Student: A loop tyrosine stands out at this site on the target, bacterial 7,8-dihydroneopterin aldolase, an enzyme of folate synthesis.

The target sequence is: MDRIALTGMEFYGYHGCLPEERVKGQRFYIDAELFLDLRQAGKSDELGDTVNYAEVFEEIRQVVEGAPKQLIETVAEAAVERVLMRFQMVDRVVLTVHKPEAPISGKFMDVAVTIERARK

The starting minibinder, 70 residues long, is: NDAGLSEEEVARMDALAEIMSYPYDVIEKYAGKEALKAFIEAVLEFVSSLSEAEMDRFYRRYAQAKRERQ

Predicted structure:
Amino acid sequence: MDRIALTGMEFYGYHGCLPEERVKGQRFYIDAELFLDLRQAGKSDELGDTVNYAEVFEEIRQVVEGAPKQLIETVAEAAVERVLMRFQMVDRVVLTVHKPEAPISGKFMDVAVTIERARK
Amino acid sequence: NDAGLSEEEVARMDALAEIMSYPYDVIEKYAGKEALKAFIEAVLEFVSSLSEAEMDRFYRRYAQAKRERQ
Repeated sequence: MDRIALTGMEFYGYHGCLPEERVKGQRFYIDAELFLDLRQAGKSDELGDTVNYAEVFEEIRQVVEGAPKQLIETVAEAAVERVLMRFQMVDRVVLTVHKPEAPISGKFMDVAVTIERARK
Repeated sequence: NDAGLSEEEVARMDALAEIMSYPYDVIEKYAGKEALKAFIEAVLEFVSSLSEAEMDRFYRRYAQAKRERQ
């Protein structure tokens, strides 16, 4: 199915369970795949026939840079909800929140959650 | 998005976010570790008092201010 992908969106956010996370923050990365029919836009060359990915980026920024959540699952859910509510053309979203600097003792490259939600 | 906040409330959140986003390494260097700790504790105490709408506005501006200082 056709999709618009926004990959590796970097934000500085304050999500987490620790007080220092709420003040010092850390980098978060978002990948999003927005599933919609792109055939009409591909034929018309009209901005109104597609979803503006700059606006999607800004909606996701407002979630990630906004009020802190304890869990990145909650960040992901809020981000998907904003996208589905604002962009009615989007049928389904697959969204990943990466927290590579998570304060976990040990060496790892990444901690991430991926969710998928369809329009009800 | 400033849902539920007056212009005065937005201005207050923005101003305090800008103040509280001051580079912590600079505070530590010139005022010391104990001053930085007190500053961080004040920030945490302040944000704990905010409504959800205020917190959302504060952190969006706080994150933006941190980006602008890089």

How should I read the outcomes?

Tutor: Every structure and outcome is a computed prediction, and none is a laboratory measurement. Each step makes a replacement in the current lead, the best binder so far.

Student: The binder's Tyr59 rests against target Tyr14 and Pro68 and hydrogen-bonds to the Arg22 backbone. Following Y59I, how does binding compare with the start?

Tutor: It is predicted to be worse, and no reliable pose emerges. Isoleucine probably cannot stand in for the ring and its hydroxyl.

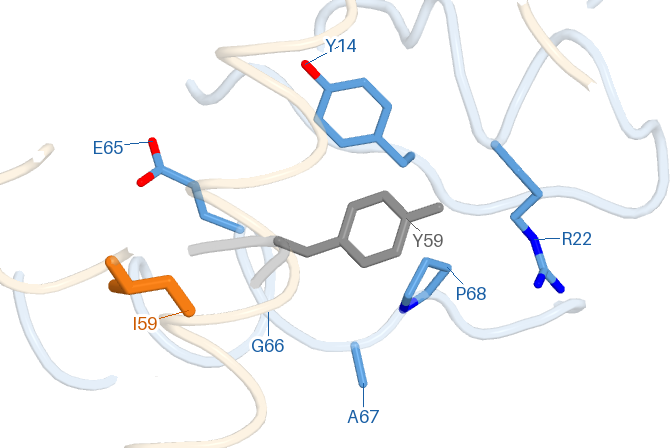
Y59I overlaid on the earlier pose, with the old side chain gray, the new orange, and target residues including Tyr14, Arg22 and Pro68 blue. The close-ups each come from a single predicted structure, whose polar contacts are dashed; the discussion ignores those that don't recur across predictions.

Student: The binder's Met13, in helix 1, has no lasting target contact. How does M13I look for binding?

Tutor: Unremarkable, with predicted binding about level, so methionine stays. Isoleucine doesn't engage the target either.

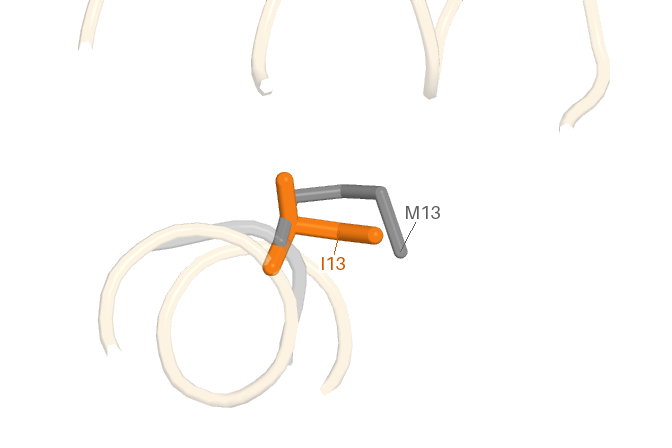
M13I, with no target residue near enough to show.

Student: In helix 3, binder Tyr62 touches target Tyr14 and hydrogen-bonds to the Val23 backbone. Could Y62A boost binding?

Tutor: Yes, the predicted gain is large, and this becomes the current lead. Alanine still touches Tyr14, while binder Met20 now reaches target Tyr14 and Val23, and binder Tyr24 reaches Lys24. Removing the ring may let helix 1 settle closer.

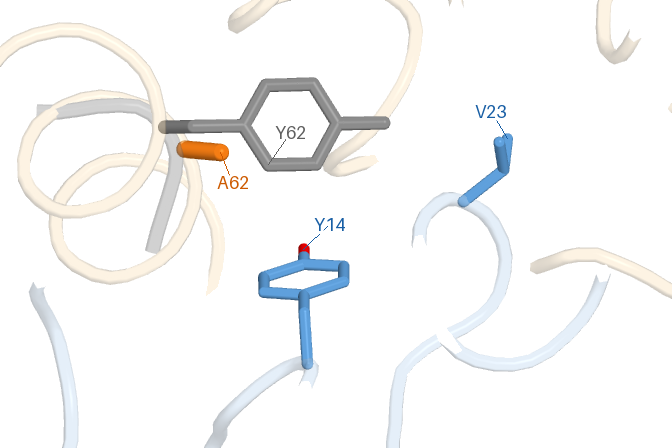
Y62A beside target Tyr14 and Val23.

Student: Binder Leu44, in helix 2, covers target Pro19 and Val23. Is the L44K variant a weaker or stronger partner?

Tutor: Weaker, the prediction suggests. Lysine only grazes Pro19, and its charge probably suits this nonpolar patch poorly.

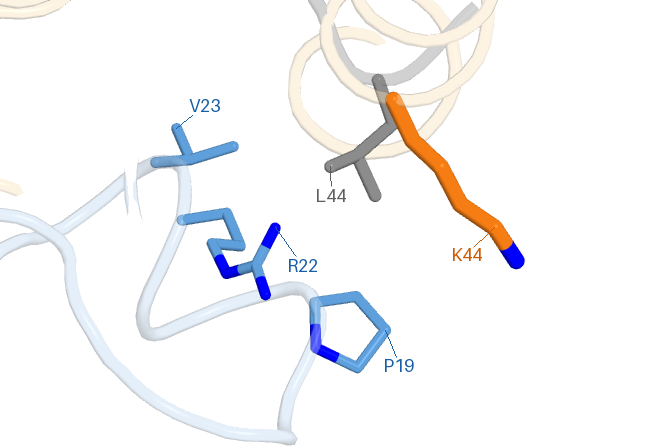
L44K near target Pro19, Arg22 and Val23.

Student: Binder Glu52, in helix 3, forms a salt bridge with target Lys69. How does binding compare after E52V?

Tutor: It is predicted to be better, so Val52 joins the current lead. Valine makes no steady target contact. Binder Asp25 gains a salt bridge to target Lys24, while binder Met55 leaves Ala67 and Pro68. The binder may shift, but the contacts don't clearly explain the gain.

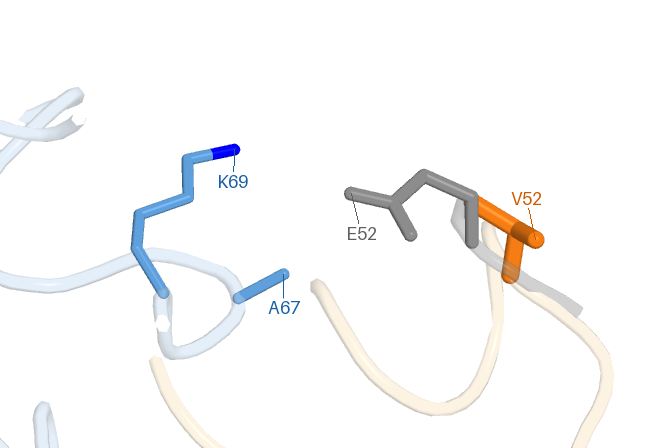
E52V with target Ala67 and Lys69.

Student: Binder Ala62 sits against target Tyr14. How does A62K look?

Tutor: Poor, as modelled binding deteriorates. Lysine keeps that contact, but binder Met20 loses Tyr14 and Val23, again suggesting that bulk here holds helix 1 away.

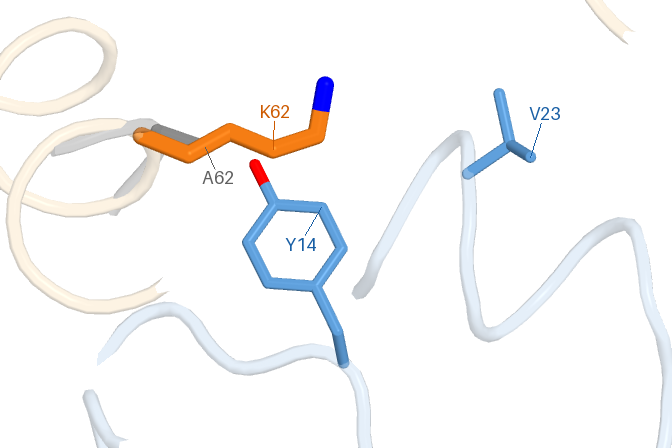
A62K beside target Tyr14 and Val23.

Student: Binder Tyr24, in helix 1, contacts target Glu20, Val23 and Lys24. Could Y24F strengthen binding?

Tutor: No, it is expected to reduce it. Phenylalanine keeps Val23 and Lys24 but loses Glu20, and binder Ile40 loses Pro19 and Glu20. A polar group on the ring may suit these charged surroundings.

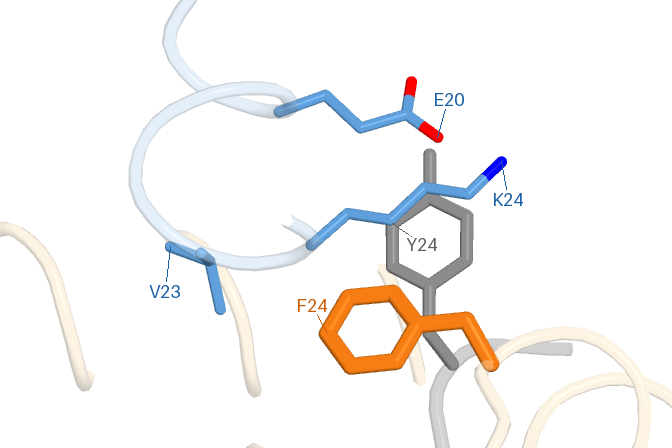
Y24F with target Glu20, Val23 and Lys24.

Student: Binder Met20 lies against target Tyr14 and Val23. Does M20A make a weaker or stronger partner?

Tutor: Much weaker, by prediction. Alanine scarcely reaches Val23, and binder Phe39 loses its contact there. Methionine's length probably fills a nonpolar gap.

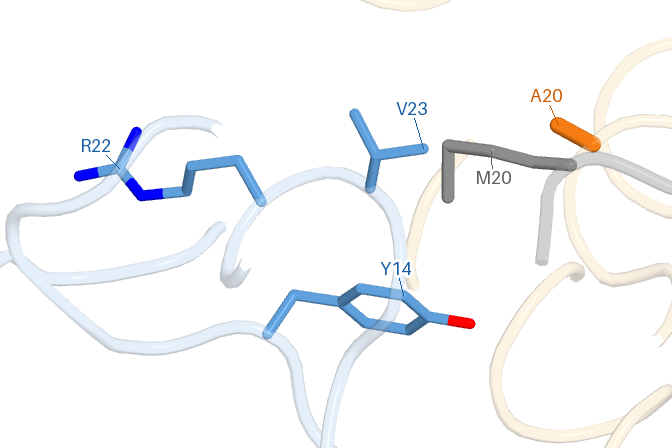
M20A near target Tyr14, Arg22 and Val23.

Student: Binder Ala63, in helix 3, touches target Glu65. Following A63R, how does the design compare with the current lead?

Tutor: Its computed binding is far worse. Arginine gains a salt bridge to Glu65 and a hydrogen bond to the target's Tyr12 backbone, but the backbone hydrogen bond between binder Arg60 and Glu65 disappears. Accommodating arginine may unseat the helix.

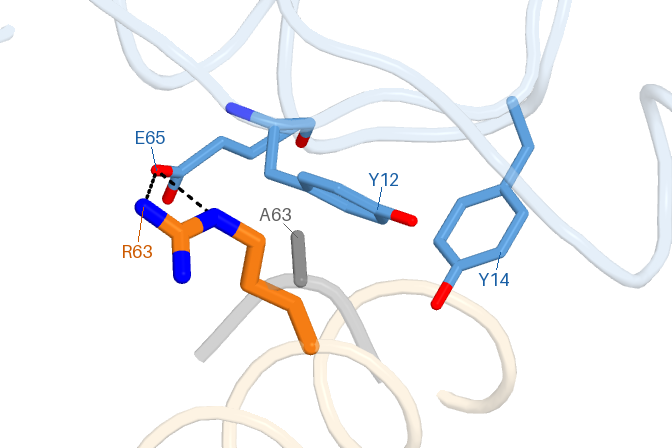
A63R with target Tyr12, Tyr14 and Glu65.

Student: Binder Asp56, also in helix 3, hydrogen-bonds to the backbone of target Ala67. How does D56V look?

Tutor: Very poor, with a large predicted loss. Valine touches Ala67, but its side chain cannot hydrogen-bond, which probably costs an anchor on this loop.

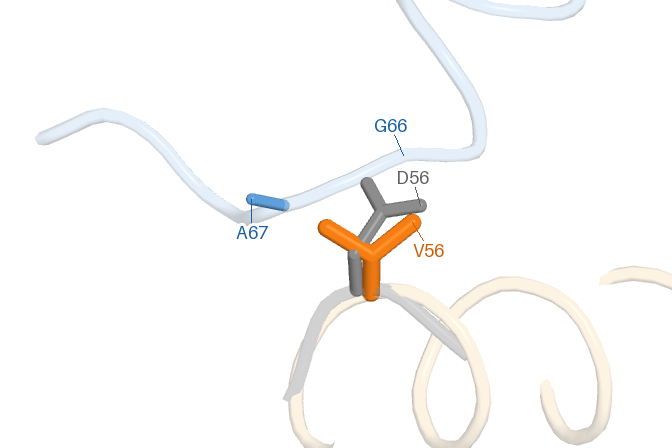
D56V beside target Gly66 and Ala67.

Student: Could L44Y boost binding, given that binder Leu44 meets target Pro19 and Val23?

Tutor: No, predicted binding falls. Tyrosine touches target Pro19 and Arg22 but, like lysine, misses Val23. Leucine seems to fit the patch better.

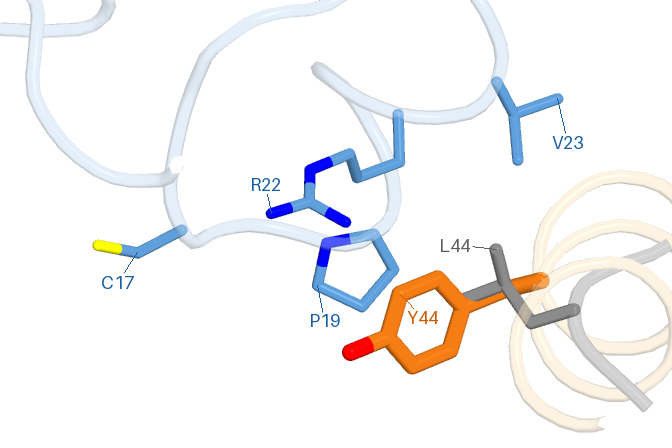
L44Y among target Cys17, Pro19, Arg22 and Val23.

Student: A62V enlarges the binder's alanine against target Tyr14. Is that a weaker or stronger partner?

Tutor: Weaker, as modelled. Valine still touches Tyr14, but binder Phe39 and Ile40 lose target Val23 and Pro19, respectively. Even modest bulk appears to disturb the fit.

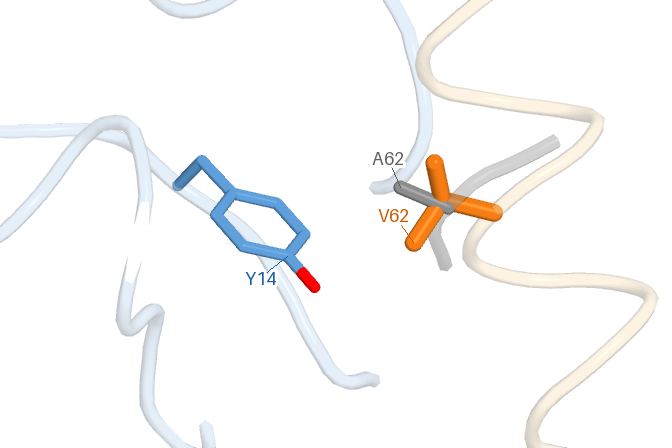
A62V beside target Tyr14.

Student: Binder Tyr59 still meets target Tyr14, Pro68 and the Arg22 backbone. How does binding compare following Y59N?

Tutor: It is predicted to be far worse, and the binder cannot be placed with confidence. Since neither nonpolar isoleucine nor polar asparagine serves, tyrosine's combination of reach, ring and hydroxyl probably matters.

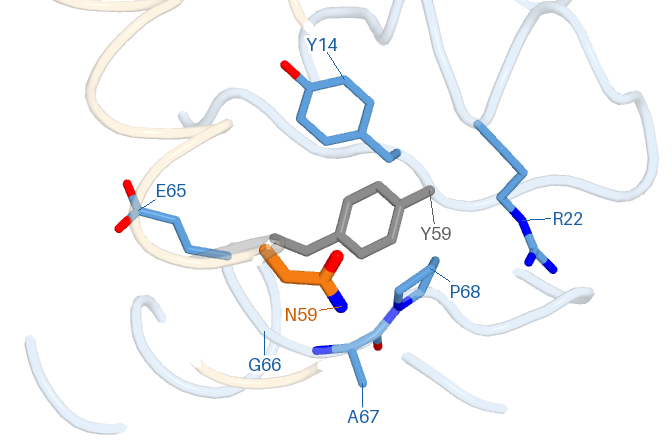
Y59N overlaid on the earlier pose, near target Tyr14, Arg22 and Pro68.

Student: How does A63N look, where the binder's alanine touches target Glu65?

Tutor: Very poor, since computed binding drops sharply. Asparagine keeps Glu65, but binder Ala62 loses target Tyr14. Together with arginine, this suggests there is little room here.

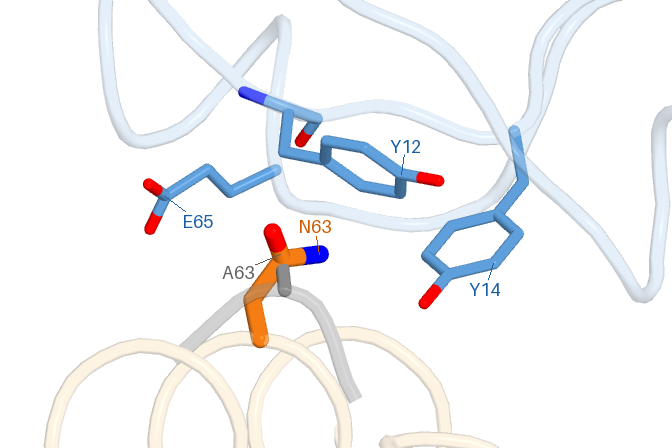
A63N with target Tyr12, Tyr14 and Glu65.

Student: Binder Lys66, in helix 3, leans on target Tyr12. Could K66Q improve binding?

Tutor: No, it is expected to stay about level, so the replacement isn't kept. Glutamine still touches Tyr12, and binder Ser21 gains hydrogen bonds to the backbone of target Val23 and Lys24, without evident benefit.

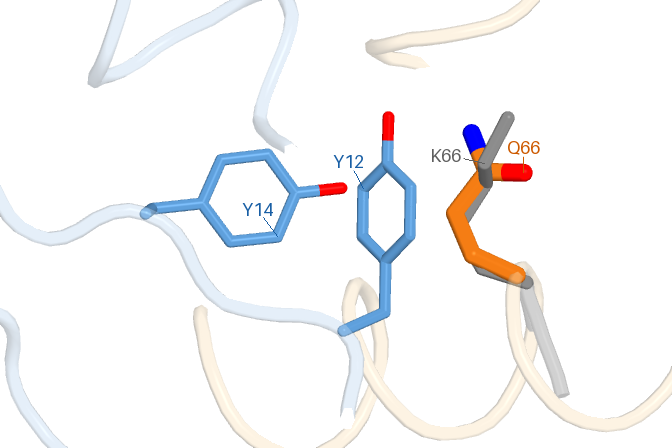
K66Q near target Tyr12 and Tyr14.

Student: Y24H changes the binder ring that meets target Glu20, Val23 and Lys24. Is it a weaker or stronger partner?

Tutor: Neither, by prediction, so tyrosine stays. Histidine keeps Val23 and Lys24 just as phenylalanine does, so its polarity may be why it fares better. Binder Asp25 loses its salt bridge here, which suggests that bridge is dispensable.

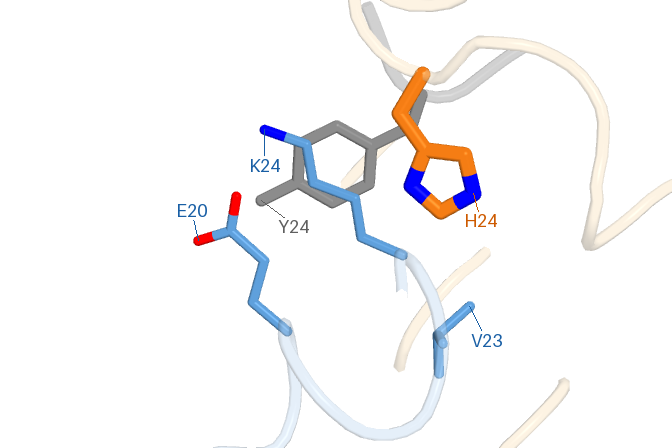
Y24H with target Glu20, Val23 and Lys24.

Student: Binder Asp56 bonds to the target's Ala67 backbone. Following D56F, how does binding compare with the current lead?

Tutor: It is computed to be far worse, with no dependable pose. Like valine, phenylalanine lacks a side-chain hydrogen-bonding group, and it may also crowd the loop.

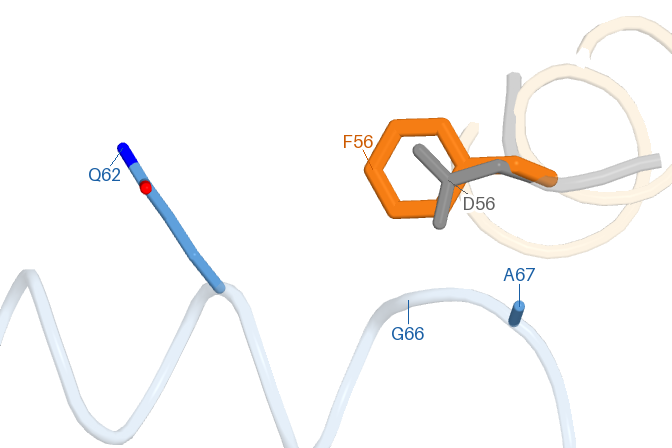
D56F near target Gln62, Gly66 and Ala67.

Student: K66E reverses the charge of the binder's lysine against target Tyr12. How does that look?

Tutor: Promising: predicted binding improves, making this the current lead. Glutamate keeps Tyr12, binder Ser21 bonds to the backbone of target Val23 and Lys24, and binder Gln70 hydrogen-bonds to target Arg27. The Ser21 bonds also appear with glutamine, so the Gln70 contact or the negative charge is the likelier cause.

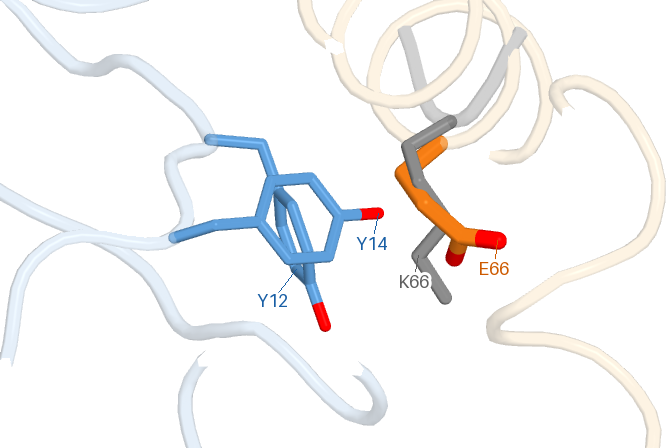
K66E near target Tyr12 and Tyr14.

Student: Which design is best overall?

Tutor: The one carrying E52V/Y62A/K66E. It is predicted to bind far better than the start, with a confidently modelled interface.

Its sequence is: NDAGLSEEEVARMDALAEIMSYPYDVIEKYAGKEALKAFIEAVLEFVSSLSVAEMDRFYRRAAQAERERQ

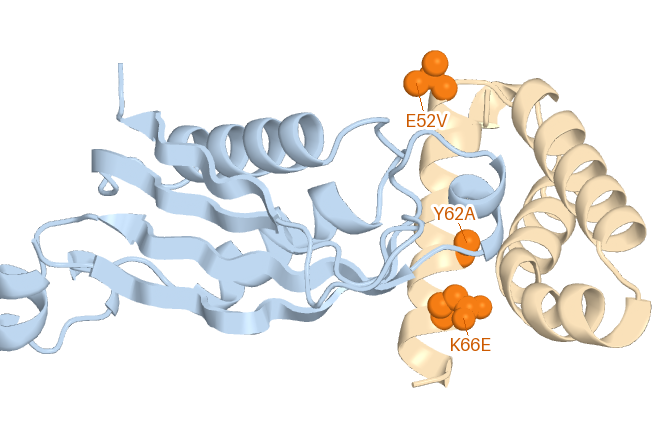
The final complex, with the target pale blue, the binder pale orange and the E52V/Y62A/K66E side chains as orange spheres.

Student: So what does this target want from a binder?

Tutor: The predictions favor nonpolar cover for target Tyr14, Pro19 and Val23, supplied by the binder's long Met20 and branched Leu44, alongside Phe39 and Ile40. They also favor side chains that bond to the target's backbone: binder Tyr59 to Arg22, and binder Asp56 to Ala67.

Elsewhere on the binder, they prefer alanine at 62 and 63, a ring with a polar group at 24, glutamate at 66, and valine over glutamate at 52. They argue against shortening Met20, replacing Asp56 or Tyr59, putting lysine or tyrosine at 44, and adding bulk at 62 or 63, even when the larger residue offers a new salt bridge.